# A nanobody against a Synechococcales diphosphokinase

The surface covered by this 120-residue nanobody comprised a largely hydrophobic helical patch and two strands, one near the target's N-terminus and one further along its chain. The target was 2-amino-4-hydroxy-6-hydroxymethyldihydropteridine diphosphokinase from Synechococcales, an enzyme of folate synthesis. All structures and effects described here were predicted by computation and, though plausible, remain unmeasured.

Target sequence: MDGPCRIDVGSSLADQPSSLAIALGANLGDPLATLIAVRPQLELLLRQFATSMACGGAAARWSPLFRTEPMGGPAGQPSYLNAVFLLEGCPPPLDVAIAAAAAQGLLTDLLALEQRFGRQRRERWGPRSLDLDLLWWGNLRLLTPELTLPHPRMLERSFVLVPLAALLCAGGQPPLRLSGREGWWE

Starting nanobody: QVQLQESGGGLVQAGGSLRLSCAASGSTANINNMGWYRQAPGKQRELVAAIGKGGNTNYANSVKGRFTISRDNAANTVYLQMNSLKPEDTAVYYCNVIVIVSPTVADVYWGQGTQVTVSS

Computed backbone of the complex, before any changes:
């Protein structure tokens, strides 16, 4: 029996091939339909990003879909659905200013994608129907008002940690690349 | 190092119930998440349920409403109550533990597995 599977954002996930990770969440409307619909759009966005970073050979990987039950809330609250997306083989540029600008551009594109899925409110208040969080990009370290990389609380959040562990540490092969609703069904 | 021991598996008729237990021993001070995966013959290993130190839970869609995860932090033990069992739940069930080593490092440990067989 080998030792534990180690998730090390600070060094080993930044090794070659370098990786970029995004957390996904949805809990309002039809969150399953939302996540199924966003998946090809996120893949297209990240393919375009990878091409602009001269890493067109980068590979997309998806965690399984996970349901997070509300703690202590009223009966009938919708479950949150979560997953992690990983782009492998796309290291940040060596020039930190160029890398930071690219990461900020990606954040802007992720927010735009959220807007397409999340800004139509039927009620006065409520969470968005889609949350996309940039977690890390190789060994890039950023601290700006808009973006902190690596994400400072990703390993404190079960809805990130559990999908990430399933993707990287499930024993044997990680989940196969999915299309449509495979692995993401009710 | 952490060592995990599962128990509670076995043979049960469809519609029945089982309760799995997994006790963690060794360097258990920083256990954050505990949970259960399963692997049926010819399939990939899949998460069933996980529970954090504060009680937050995660479940696979396939077990929604039928399985309940809980933990005893003092005993470093995680439980899976499995109700309304179906033949498709037949699998080897693996205990899983995630240890937070630092703000940017986590280690994931696995048990040896316990067989659950649901007969029709």

Each variant was built on and compared with the template, meaning the best design up to that point. Replacements were always in the nanobody, and target residues are labelled as such.

## CDR3 and the N-terminal strand

The first variant combined Asn56Leu in CDR2 with Asp107Trp and Val108Tyr in CDR3. Asn56 had rested on target Met71, Asp107 had formed a salt bridge with target Arg6, and Val108 had paired its backbone with target Cys5 while touching target Cys169. Binding was predicted to be greatly impaired. No reliable binding mode emerged, perhaps because two bulky aromatics disrupted the strand pairing.

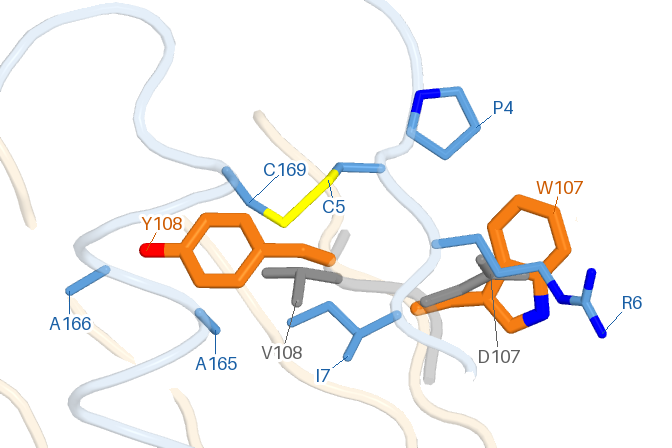
Val108Tyr and Asp107Trp are shown near target Cys5, Arg6 and Cys169, with old side chains gray, new ones orange and target residues blue. Each close-up shows one of several predicted models, with close polar atoms joined by dashes; the description keeps to bonds found in a majority of the models.

Ile98Trp, Val101Trp and Tyr109Trp altered CDR3 residues that had, respectively, contacted target Leu161, grazed target Arg6 and leaned on target Pro4. The calculation disfavored this variant. Trp98 additionally reached target Ile7 and Ala165, and Trp109 target Gly3, but framework Trp110 lost its hydrogen bond to the backbone of target Cys169. The added bulk may have unsettled neighboring contacts.

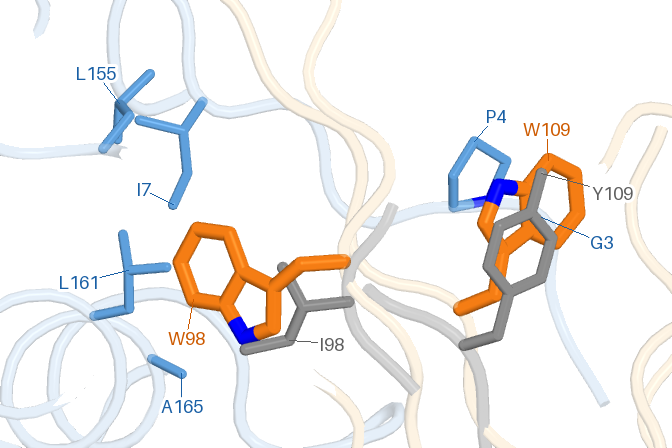
Ile98Trp and Tyr109Trp appear with target Gly3, Pro4, Ile7 and Leu161.

Ser102Tyr changed a CDR3 residue that had only brushed target Leu155, while Asp107Ser removed the charge facing target Arg6. The pair was predicted to bind far more weakly. The nanobody could not be placed reliably, so no contacts were available to explain why.

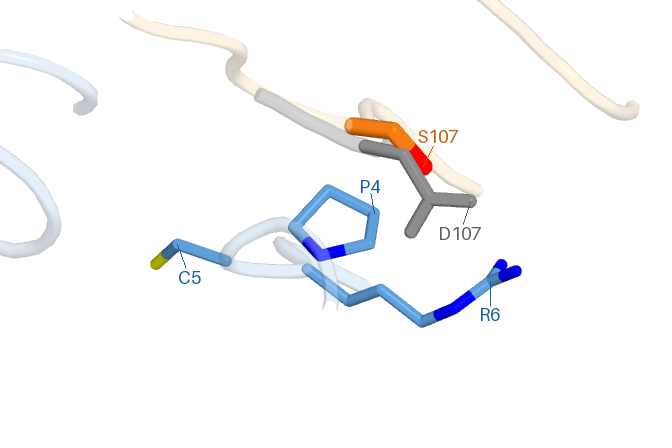
Asp107Ser is drawn beside target Pro4, Cys5 and Arg6.

## The second strand and the helical patch

Tyr59Phe removed a hydroxyl from a CDR2 residue whose backbone was hydrogen-bonded to that of target Arg67. It was predicted to improve binding and entered the template. The backbone bond persisted, and the contacts offered no clear reason for the gain.

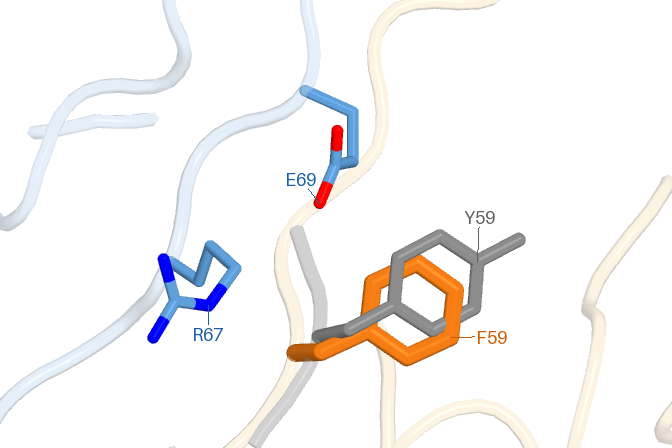
Tyr59Phe is shown with target Arg67 and Glu69.

Next came Gly55Leu and Asn58His in CDR2, with Ala106Phe in CDR3. Gly55 had skimmed target Met71, Asn58 had hydrogen-bonded to target Thr68, and Ala106 had paired its backbone with target Ile7. This variant was expected to enhance affinity and became the template. Both bonds survived, while Leu55 made no lasting contact. His58 now lay against target Thr68, Ser158, Phe159 and Val162, and Phe106 against target Ile7, Leu155, Leu161, Leu164 and Ala165. The two rings probably buried hydrophobic surface that the smaller side chains had left uncovered.

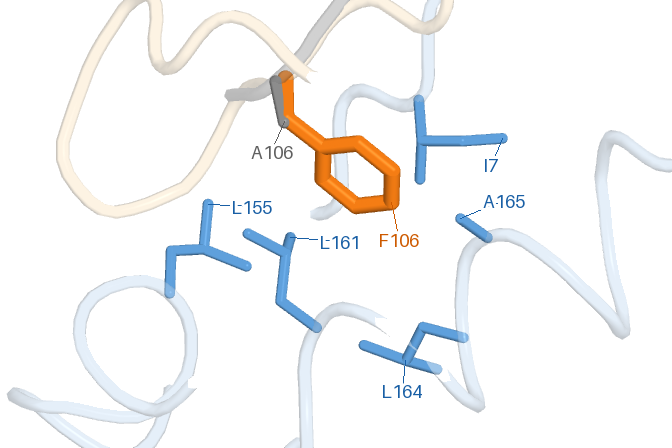
Ala106Phe appears among target Ile7, Leu155, Leu161, Leu164 and Ala165.

Ile100Leu and Val108Thr changed CDR3 side chains resting on target Leu161 and Cys169, respectively. They were predicted to diminish binding. Leu100 added target Leu155 and Thr108 kept valine's contacts, but framework Tyr37 lost a hydrogen bond to the backbone of target Ala166. Placing threonine's hydroxyl in a nonpolar contact may also have been costly.

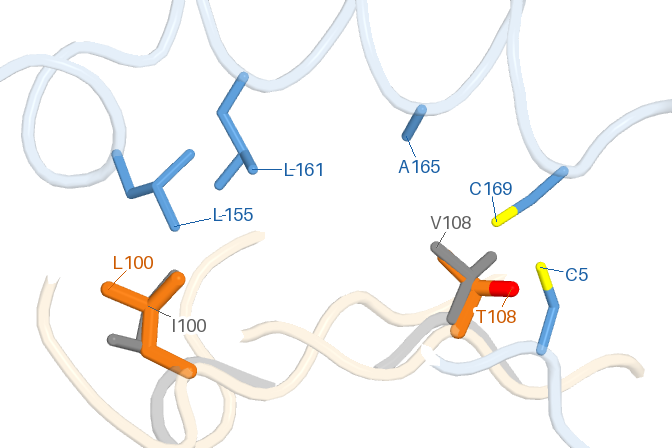
Val108Thr and Ile100Leu are drawn with target Cys5, Leu155, Leu161 and Cys169.

Val101Gln, Phe106Gly and Asp107Gln replaced a residue that had grazed target Arg6, the ring on the helical patch and the salt-bridging aspartate. Affinity was expected to fall sharply, and no dependable complex was obtained. Glycine offers no side chain to bury and makes a backbone more flexible, which plausibly contributed.

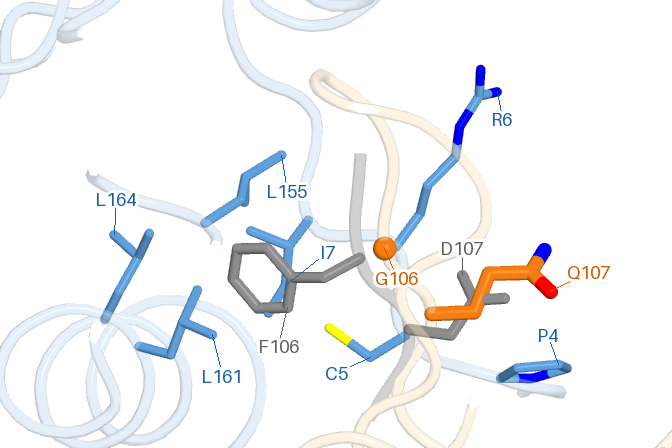
Phe106Gly and Asp107Gln are shown near target Arg6, Ile7, Leu155 and Leu161.

Another variant carried Asn33Asp, Pro103Gln and Phe106Leu. Asn33 in CDR1 had hydrogen-bonded to target Ser158, Pro103 in CDR3 had lightly touched target Met154 and Leu155, and Phe106 had spanned the patch. Weaker binding was predicted. Asp33 kept the hydrogen bond and Gln103 stayed peripheral, but Leu106 retained only target Ile7, suggesting that it covered too little of the patch.

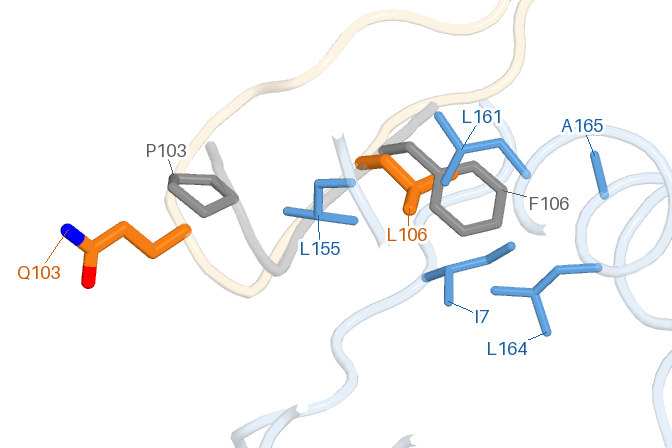
Phe106Leu and Pro103Gln appear with target Ile7, Leu155 and Leu161.

Thr57Ala, Ile100Leu and Phe106Val followed. Thr57 in CDR2 had paired its backbone with target Glu69, and both Ile100 and the Phe106 ring had contacted target Leu161. The combination was disfavored by the calculation. Backbone pairing held, but Leu100 only brushed target Leu155, and Val106 fell short of target Leu164 and Ala165. Thinner hydrophobic packing was the likely cause.

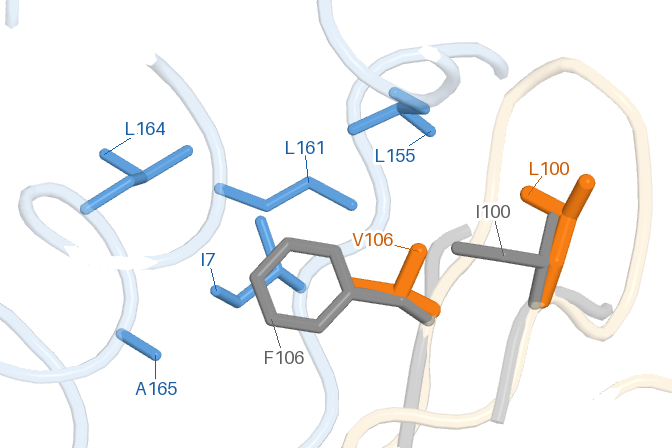
Phe106Val and Ile100Leu are drawn with target Leu155, Leu161, Leu164 and Ala165.

## CDR2 and CDR3 along the two strands

Asn56Arg lengthened the side chain lying on target Met71 and gave it a positive charge. Predicted binding was essentially unchanged, and the template kept Asn56. Arg56 reached target Thr68 and bonded to the backbone of target Glu69, while target Ser158 switched its hydrogen bond from nanobody Asn33 to His58. The cost of ordering a flexible arginine may have offset these gains.

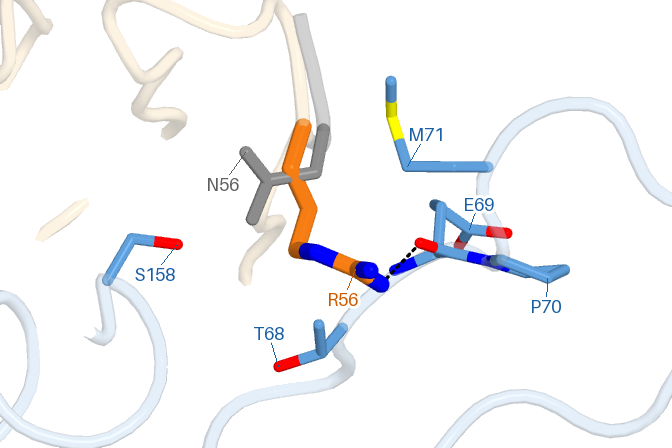
Asn56Arg is shown beside target Thr68, Glu69 and Met71.

His58Asn and Phe106Ala restored the starting residues at two sites whose rings had covered the helical patch. This was expected to reduce affinity. The hydrogen bonds to target Thr68 and Ile7 remained, but of the rings' packing only a contact between Asn58 and target Val162 was left. The rings therefore seemed to matter, although their separate contributions stayed unresolved.

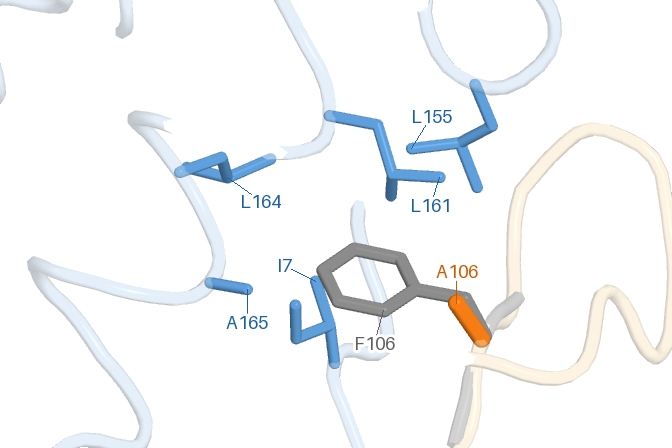
Phe106Ala appears with target Ile7, Leu155, Leu161, Leu164 and Ala165.

Asp107Ser, now alone, replaced the residue that had touched target Pro4 and salt-bridged target Arg6. The calculation showed no real preference, and Asp107 stayed. Ser107 only grazed target Cys5 and Arg6, so the salt bridge appeared dispensable in this template. The earlier loss with Ser102Tyr may have come from that tyrosine, or from the starting design relying more on the bridge.

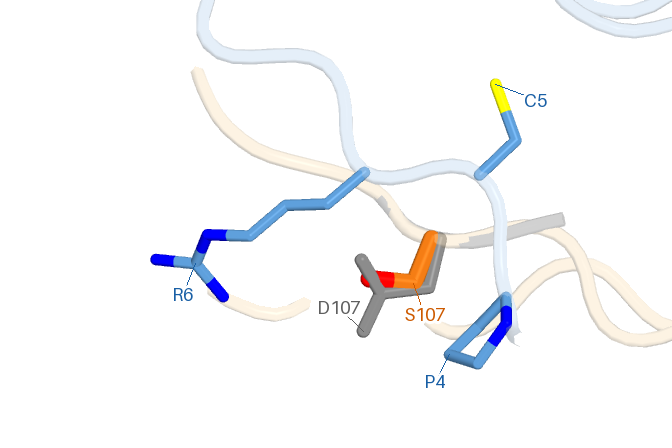
Asp107Ser is pictured near target Pro4, Cys5 and Arg6.

## CDR1 and CDR2 around target Ser158 and Met71

Ala50Pro, Gly52Pro and Asn56Thr changed CDR2 residues that had, respectively, contacted target Val162, skimmed target Ser158 and rested on target Met71. They were predicted to impair binding severely. The nanobody shifted, and although both prolines touched the target, Thr56 had no stable partner. Thr57 and His58 lost their hydrogen bonds to target Glu69 and Thr68. Proline restricts the backbone and lacks an amide hydrogen, so two may have distorted CDR2.

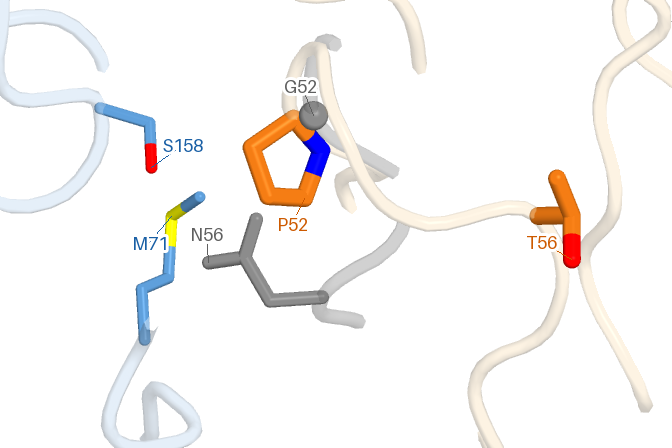
Asn56Thr and Gly52Pro are shown near target Met71 and Ser158, with the old nanobody overlaid on the new pose.

Asn33Thr and Ile100Val replaced a hydrogen-bond partner of target Ser158 and a side chain lying on target Leu161. Together they were predicted to boost binding, and both joined the template. Thr33 settled against target Ser158, His58 took over the hydrogen bond, and Val100 met target Leu155. Framework Asn61 also reached target Trp185. These compact, branched residues may have allowed a closer fit, but neither was tested alone.

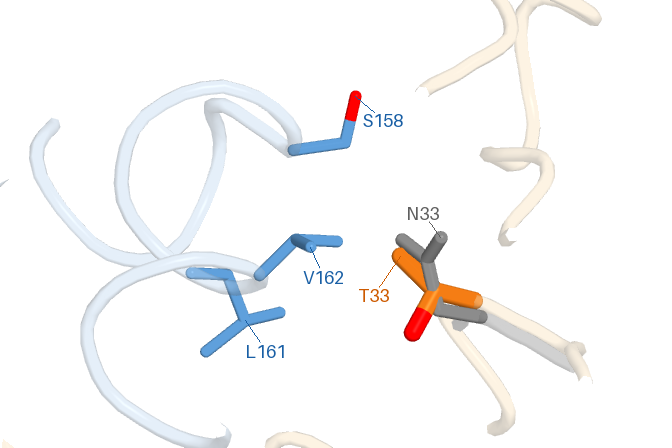
Asn33Thr is drawn with target Ser158, Leu161 and Val162.

Gly52Leu and Asn56Tyr enlarged a glycine that had skimmed target Ser158 and an asparagine that had bonded to that serine while touching target Met71. The calculation strongly disfavored them. Leu52 pressed on target Ser158, and Tyr56 exchanged asparagine's contacts for target Thr68 and Pro70. Despite new contacts elsewhere, crowding near the serine may have been responsible.

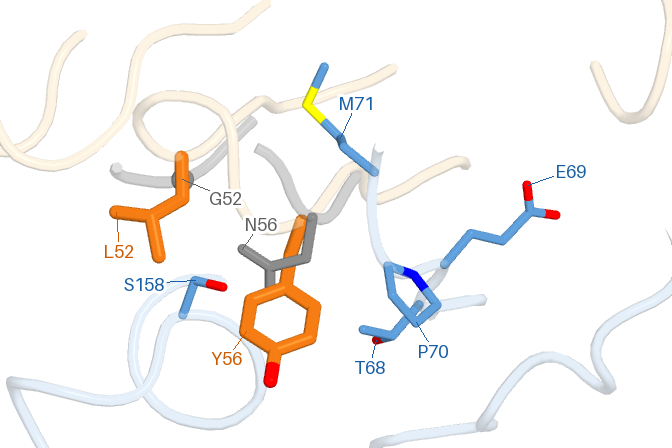
Asn56Tyr and Gly52Leu appear with target Thr68, Pro70, Met71 and Ser158.

## The whole interface

The best design carried Asn33Thr, Gly55Leu, Asn58His, Tyr59Phe, Ile100Val and Ala106Phe. It was predicted to bind far more tightly than the starting nanobody, with a confidently modelled interface.

Final nanobody: QVQLQESGGGLVQAGGSLRLSCAASGSTANINTMGWYRQAPGKQRELVAAIGKGLNTHFANSVKGRFTISRDNAANTVYLQMNSLKPEDTAVYYCNVIVVVSPTVFDVYWGQGTQVTVSS

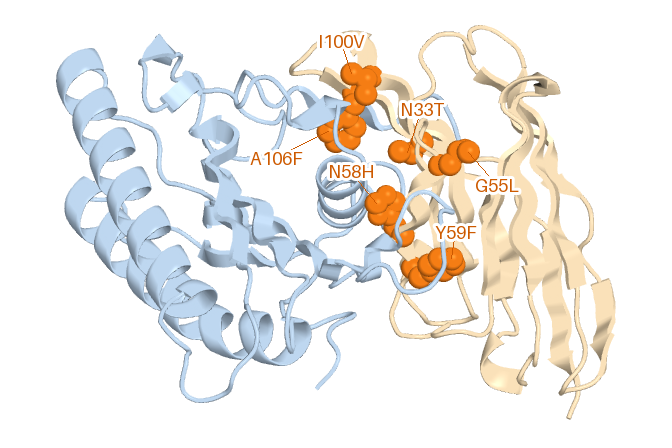
The final complex is shown with the target pale blue, the nanobody pale orange and the side chains that differ from the start as orange spheres.

The predictions favored a binder that paired with both target strands, through nanobody positions 104, 106 and 108 in CDR3 and 57 and 59 in CDR2, while covering the helical patch. The preferred side chains were phenylalanine at 106 together with histidine at 58, combining broad packing with hydrogen bonding. Phenylalanine was also favored at 59, as was the compact pair Thr33 and Val100, while aliphatic Ile98 and Val108 were retained. The charge at 107 appeared optional once the rings were present, and position 56 accepted asparagine or arginine.

The changes to avoid, all seen only in combinations, were a smaller residue at 106, leucine at 100, a polar residue at 108, several added aromatics elsewhere in CDR3, prolines in CDR2 and bulk in place of Gly52.